# Side-chain requirements of a nanobody designed against HypB

The nanobody covered a mixed surface on the bacterial hydrogenase maturation factor HypB: one face of a charged helix, an adjacent patch of strands and loops, and the end of a helix near the C-terminus. All structures and binding outcomes described here were computed rather than measured.

Target sequence: MEILIKQDLLIANEEKANDLRARLKQHNICMLNLIGSPGAGKTSLLEKTFSILRQRYRMAVIEGDVETDEDAKRLAPYQVPIAMVNTHGACHLESVSVEKALNAFDLKKLDLIFVENIGNLVCPAEFDVGENFKIAVLSVCEGDDKVIKYPLLFREASIVVLNKIDLLPYLNFNRARFYADLKKINPKVKILEVSCTTGEGVDAWCQMLLSSHPINVIVTSVQ

Starting nanobody: QVQLVESGGGLVQAGGSLRLSCAASGFTISDYDAYWYRQAPGKEREWVAAIFRKSGSPRYADSVKGRFTISRDNAKNTVYLQMNSLKPEDTAVYYCNVDRYLNDGEYLDYWGQGTQVTVSA

Predicted structure:
């Protein structure tokens, strides 16, 4: 009974996710779903992205939040459209919630949409929200065993961002193990090591985005 | 050489049927999400149908739902659009499109040249 109920919820969510995927394609929009624990640095990565890519992409963000709007407040100075989805304790976003957020945007004026998902490594990985990419964001501070503990996320991710690498000299993080565990379950995945504090690796992340969604460059007033 | 070639367009009376084909060469079409678009004279190109590689689940624009069916034949490396109960407002150039978001961050996007469909009153 419980398995059948969850399966029905996932099927209904998948049908809506496919509707969203078609709608995004209609407007030539790439949507990226950022999944990672609280403190992994999803918001910091978005701040760097918005600062660097403002002249290349028209960007928006959907903020999944369990209890507060703190991440949305941090992003407000970057003057991108922000839609908040308060889940009131739920551990994930669903396609219908993402649909409501998309309806708040003028899709004709966007190129990239980021979903900053709930700070959880399990529930968000189970629900397709119509995204084109799943991005796993992991801090080195969380340790080197998360691939084994959360295999669904890391199996489904297109890109893994290993954040806060400026802290590696102060930690016993087994990089070889982490990479080996990833390669075993997801041999195609791209791994990007970054520090949003020092800026190391952020250029590679931005180049990844530029190659992932090559679009019409907005030509502004250069004559 | 990567190529998509549409065929099966033509002139048909209202209420009639056509089947469009989109043959892929140089790549395996089942590795991609596949789409049909159309563009009527003086209008913007609009999405018509999609079939997603992972689920195989079809999706349709409201204006064609119940009348059009998208399908895929992997053995022939071809995507189809079966168009039934055609209306004059279905008159357009129909385009086949495939795309894929790769794990290494690359985006692949291929378009055909289009095939004309004309529906007479």
């Amino acid at each position: 009974m419980e398995i059948l109920i969850k399966q029905d919820l996932l099927i209904a969510n998948e049908e809506k996710a496919n509707d969203l995927r078609a709608r995004l394609k209609q407007h030539n929009i790439c949507m990226l779903n950022l999944i990672g624990s609280p403190g992994a640095g999803k918001t910091s990565l978005l701040e760097k992205t918005f600062s660097i890519l403002r002249q290349r992409y028209r960007m928006a963000v959907i903020e999944g939040d369990v209890e507060t709007d703190e991440d949305a407040k941090r992003l407000a100075p970057y003057q991108v459209p922000i839609a908040m989805v308060n889940t009131h304790g739920a551990c994930h976003l669903e396609s219908v919630s993402v649909e409501k957020a998309l309806n708040a945007f003028d899709l004709k004026k966007l190129d990239l949409i980021f979903v900053e998902n709930i700070g959880n490594l399990v529930c968000p990985a189970e629900f397709d929200v119509g995204e084109n990419f799943k991005i796993a964001v992991l801090s080195v501070c969380e340790g080197d065993d998360k691939v084994i503990k959360y295999p669904l996320l890391f199996r489904e991710a297109s890109i893994v961002v290993l954040n806060k690498i400026d802290l590696l000299p102060y930690l016993n993080f087994n990089r070889a193990r982490f990479y080996a565990d990833l390669k075993k379950i997801n041999p195609k995945v791209k791994i990007l090591e970054v520090s949003c504090t020092t800026g190391e690796g952020v250029d590679a992340w931005c180049q990844m985005l530029l190659s992932s969604h090559p679009i019409n460059v907005i030509v502004t007033s250069v004559q | 050489q990567v190529q998509l070639v549409e065929s099966g367009g033509g002139l048909v009376q209202a209420g009639g049927s056509l089947r469009l084909s989109c043959a892929a060469s140089g790549f395996t079409i089942s590795d991609y999400d596949a789409y049909w678009y159309r563009q009527a004279p003086g209008k913007e190109r609009e999405w018509v149908a999609a079939i997603f590689r992972k689920s195989g689940s079809p999706r349709y624009a409201d204006s064609v739902k119940g009348r059009f069916t998208i399908s895929r034949d992997n053995a022939k490396n071809t995507v189809y659009l079966q168009m039934n109960s055609l209306k004059p407002e279905d008159t357009a150039v129909y385009y086949c499109n495939v795309d894929r978001y790769l794990n290494d961050g690359e985006y692949l996007d291929y378009w055909g040249q289009g095939t004309q469909v004309t529906v007479s009153a």

Residues are numbered sequentially along each chain, not by an antibody scheme. In the starting model, CDR2 lay against target residues E15 to A22, while CDR3 reached target F133 and S212. Binder residues Y35, Y37, N97, D99, Y107 and D109 surrounded target K25.

## 1. S57->T

The predicted effect of S57->T on binding was steeply downward. Binder S57, in CDR2, had only grazed target N18, yet the mutant could not be placed reliably on the target. So light a contact does not explain the loss, although the loop as it stood may have tolerated a larger side chain poorly. The starting design remained the current lead.

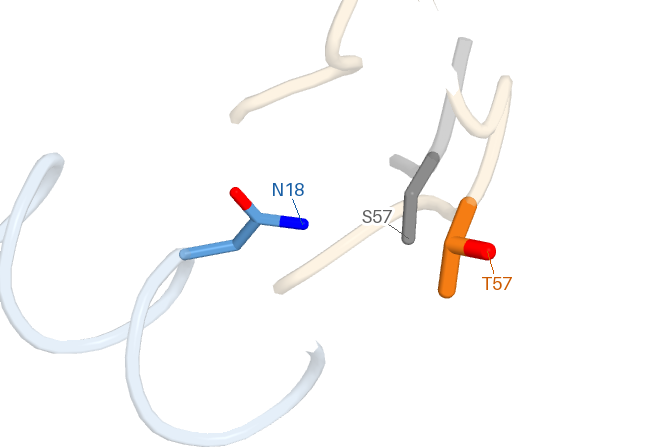
S57->T beside target N18, with the old side chain in gray, the new one in orange and the target in blue. The close-ups each come from a single predicted structure, whose polar contacts are dashed; the text counts only contacts that most of the models share.

## 2. L108->Y

Compared with the current lead, L108->Y produced looser predicted binding and was dropped. Neither side chain at this CDR3 position kept steady contact with the target. Elsewhere, binder F52 and R59 lost their packing against target A22 and D19, respectively, suggesting an indirect shift in the fit.

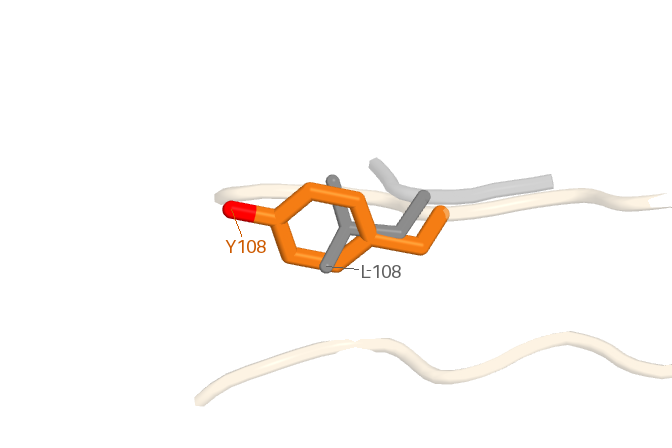
L108->Y, with no target residue near enough to be drawn.

## 3. Y107->L

For the mutant carrying Y107->L, modelled association was less favorable than for the current lead. This CDR3 tyrosine had hydrogen-bonded to target K25 and rested against target S212 and P214. Leucine, shorter and without a hydroxyl, merely brushed S212, so both lost roles probably mattered. Y107 was retained.

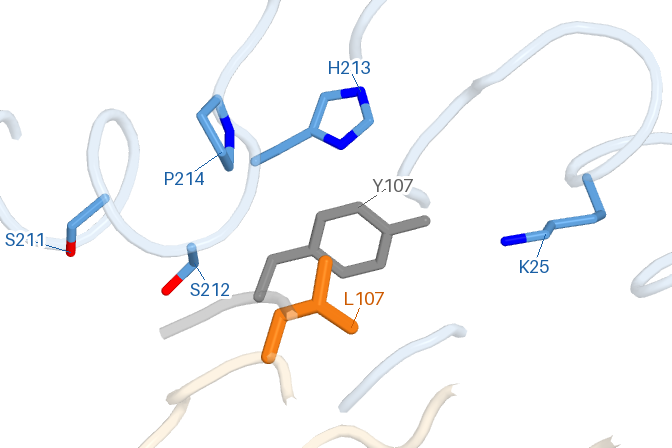
Y107->L with target K25, S211, S212, H213 and P214.

## 4. S57->T and L108->Y

Introduced together, S57->T and L108->Y severely compromised predicted affinity. The original residues had made little contact with the target, but the mutant had no dependable binding geometry, as with S57->T alone. Neither edit was kept.

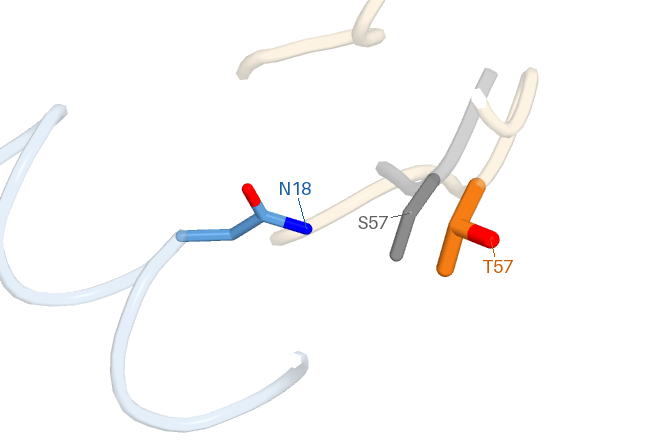
The S57->T edit of the double mutant, beside target N18.

## 5. D109->Q

D109->Q pushed predicted binding sharply upward, and this mutant became the current lead. In CDR3, a salt bridge to target K25 gave way to a hydrogen bond with the same lysine, and binder Y101 gained packing against target S212. Because binder D99 already supplied a countercharge, a neutral amide may have satisfied K25 without the cost of crowding two carboxylates together.

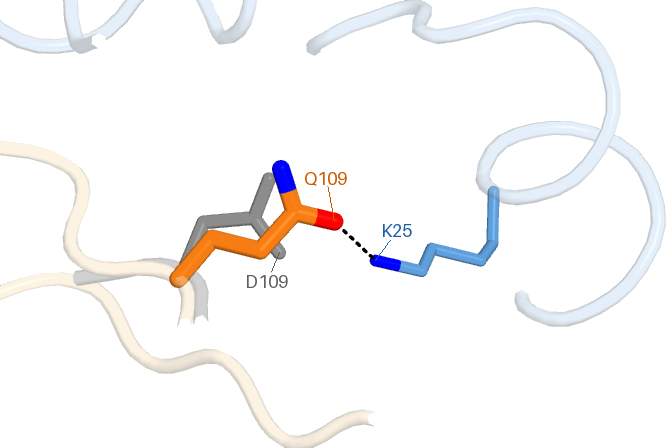
D109->Q beside target K25.

## 6. S57->T

With S57->T added to the Q109 background, the nanobody was predicted to bind far more loosely. In the current lead, binder S57 hydrogen-bonded to target E15 and, through its backbone, to target N18. Threonine only skimmed both. Binder R59 and Y101 also lost some packing, and binder Y107 lost a backbone hydrogen bond with target S211, suggesting a disturbance that spread across the interface. The edit was discarded.

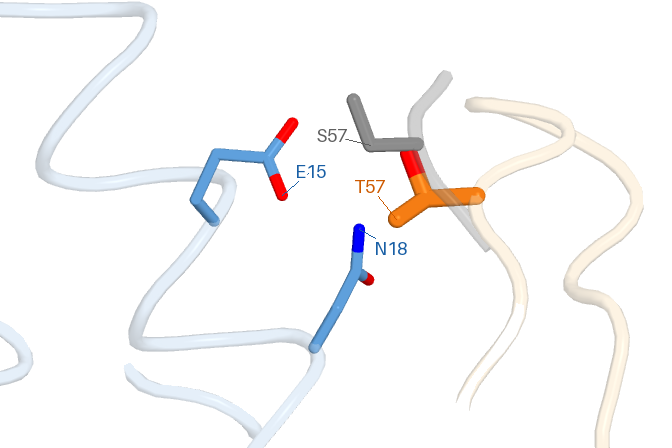
S57->T with target E15 and N18.

## 7. S57->Y

For S57->Y, the direction of computed binding was strongly downward. Serine's hydrogen bonds to target E15 and N18 were exchanged for a complex too uncertain to interpret. The aromatic ring may have been too bulky for this loop conformation, and the current lead stood.

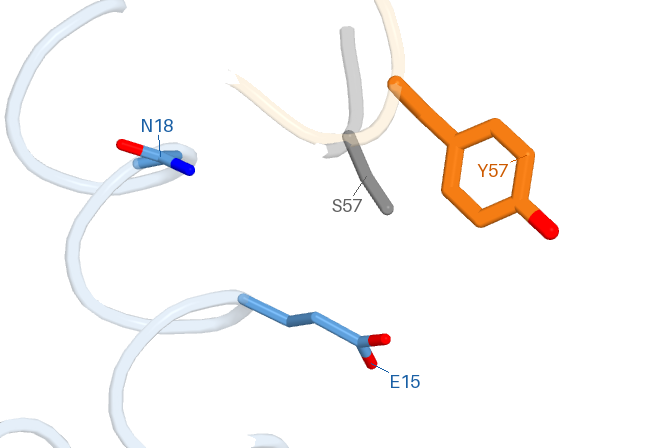
S57->Y with target E15 and N18.

## 8. Y107->M

Set against the current lead, Y107->M gave weaker predicted binding and was not retained. Methionine still lay against target P214, but lost the packing against target S212 and the hydrogen bonds to target K25 and S211. Together with the leucine mutant, this suggested that hydrophobicity alone could not replace tyrosine's ring and hydroxyl.

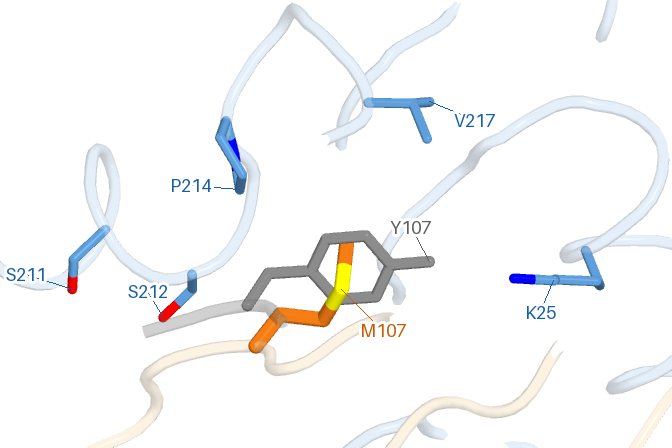
Y107->M with target K25, S211, S212, P214 and V217.

## 9. I29->F

For the binder carrying I29->F, predicted association was favored over the current lead, and F29 was carried forward with Q109. Neither residue at this CDR1 position touched the target consistently, so the contacts leave the gain unexplained. A larger hydrophobic side chain might have steadied the loop from within.

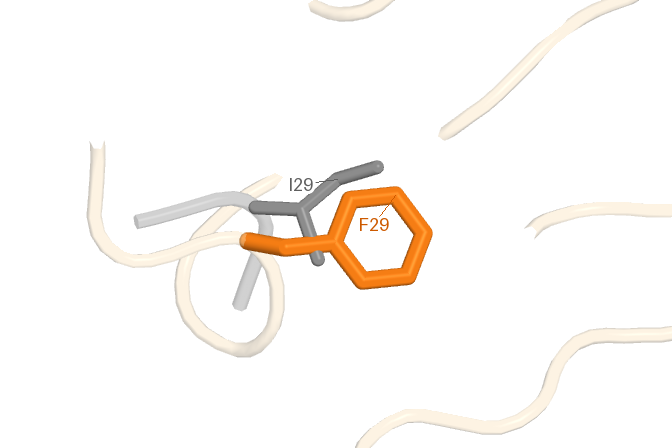
I29->F, with no target residue within drawing range.

## 10. Y101->Q and G105->A

Introduced into CDR3, Y101->Q and G105->A greatly reduced expected affinity and were rejected. Glutamine kept tyrosine's contact with target N132 but not that with target F133. Alanine preserved the backbone hydrogen bond to target S212 and added packing against target I159 and M208. Binder L102 gained a backbone hydrogen bond while binder Y107 lost one, and binder R100 approached the similarly charged target K188. Lost aromatic packing or a displaced loop could have been responsible, but neither edit was tested alone.

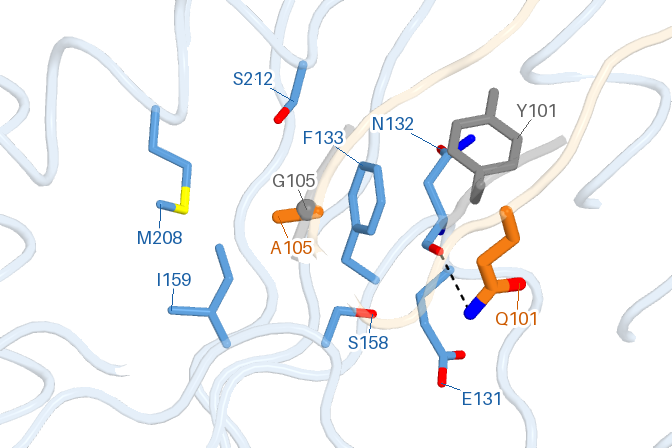
Y101->Q and G105->A amid target residues including N132, F133, I159, M208 and S212.

## 11. L102->Y and G105->K

Together, L102->Y and G105->K drove modelled binding far downward, leaving the current lead unchanged. Binder L102 had lightly touched target F133 and S158, whereas tyrosine grazed only F133. Lysine kept the backbone hydrogen bond to target S212, added one to target S211 and lay against target M208, but brought its positive charge near target K190. Binder W111 also gained a backbone hydrogen bond to target S221. Repulsion or the loss of glycine's flexibility may have outweighed these additions, although the two edits could not be separated.

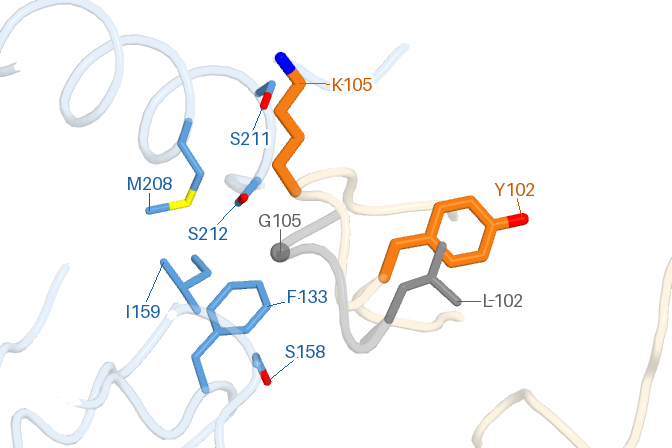
L102->Y and G105->K with target F133, S158, I159, M208, S211 and S212.

## 12. G56->P and S57->T

Once G56->P and S57->T were in place, the nanobody was predicted to bind more tightly, and both edits joined the current lead. The contacts did not show why. Proline gave up glycine's glancing contacts with target E15 and N18, threonine brushed E15 as serine had, and binder R59 lost packing against target D19.

S57->T had been very damaging in earlier backgrounds containing G56. Proline restricts the backbone and may have reshaped CDR2 so that threonine fitted, but G56->P was never examined alone.

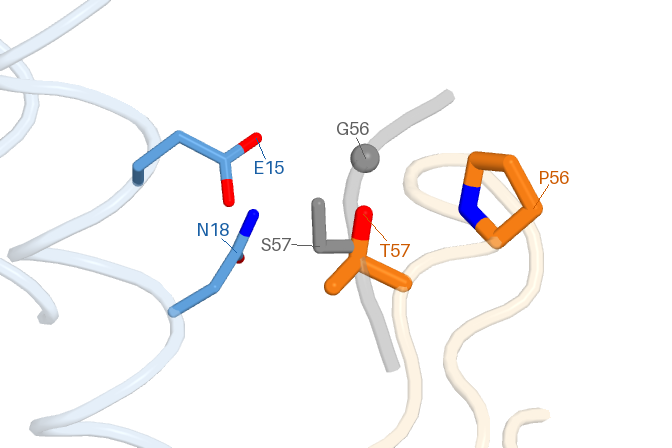
G56->P and S57->T with target E15 and N18.

## 13. R59->M and G105->T

The predicted effect of R59->M with G105->T was a large fall in binding, and neither edit was kept. In CDR2, R59 had formed salt bridges with target E15 and D19, hydrogen-bonded to the E15 backbone and lain along target N18 and A22. In CDR3, the G105 backbone had bonded to target S212. The mutant yielded no trustworthy arrangement on the target. Methionine cannot form salt bridges and threonine may have strained CDR3, so either edit could have contributed.

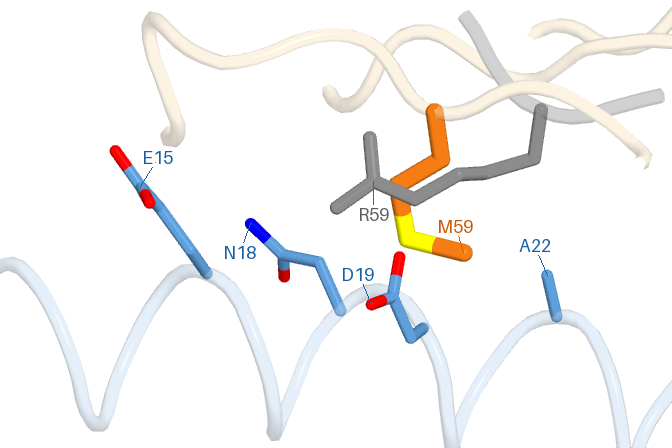
The R59->M edit with target E15, N18, D19 and A22.

## 14. N103->A

Relative to the current lead, N103->A produced much looser predicted binding and was set aside. This CDR3 asparagine had skimmed target A157, S158, K188, V189 and K190, whereas alanine settled against K188 alone. Binder T57 gained a hydrogen bond to target E15, and binder R59 regained packing against target D19. These changes do not readily explain the loss, though asparagine may have suited the polar surroundings or supported the loop's turn.

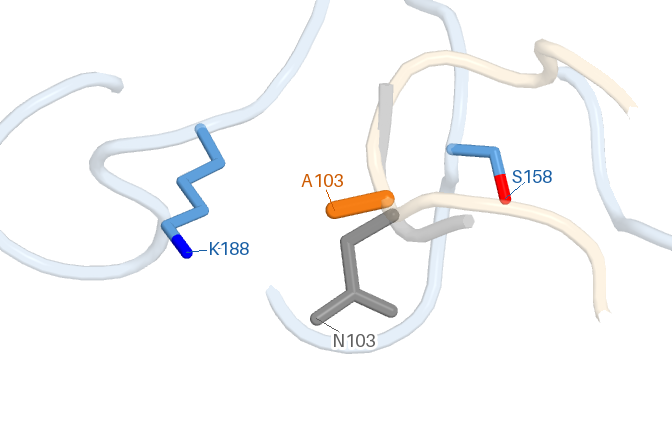
N103->A with target S158 and K188.

## The final design and the preferences of the surface

The best design was mutant 12, which carried I29->F, G56->P, S57->T and D109->Q. Its interface was modelled with confidence, and its predicted binding was far better than that of the starting nanobody.

Final sequence: QVQLVESGGGLVQAGGSLRLSCAASGFTFSDYDAYWYRQAPGKEREWVAAIFRKSPTPRYADSVKGRFTISRDNAKNTVYLQMNSLKPEDTAVYYCNVDRYLNDGEYLQYWGQGTQVTVSA

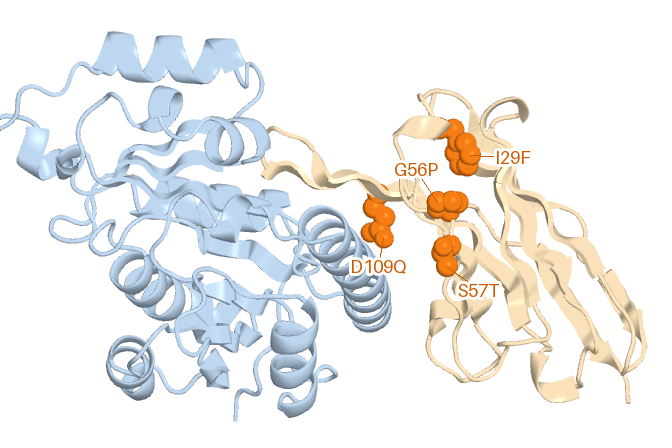
The final complex, with the target in pale blue, the binder in pale orange and the side chains that differ from the start as orange spheres.

The predictions favor a binder that encloses target K25 with tyrosines at 35, 37 and 107, an acid at 99 and neutral amides at 97 and 109. Along the same target helix, the modelled interface rests on the binder's aromatic W47 and F52 and its positively charged R59. Phenylalanine at binder position 29 and the P56 and T57 pair are also favored, apparently for indirect reasons.

In CDR3, the predictions favor keeping N103, Y107 and L108. Support for keeping binder R59, Y101, L102 and G105 is less direct, because they were changed only in double mutants. The models argue against aliphatic replacements for binder Y107, larger residues at 57 while 56 remains glycine and, more tentatively, positive charge near target K188 and K190.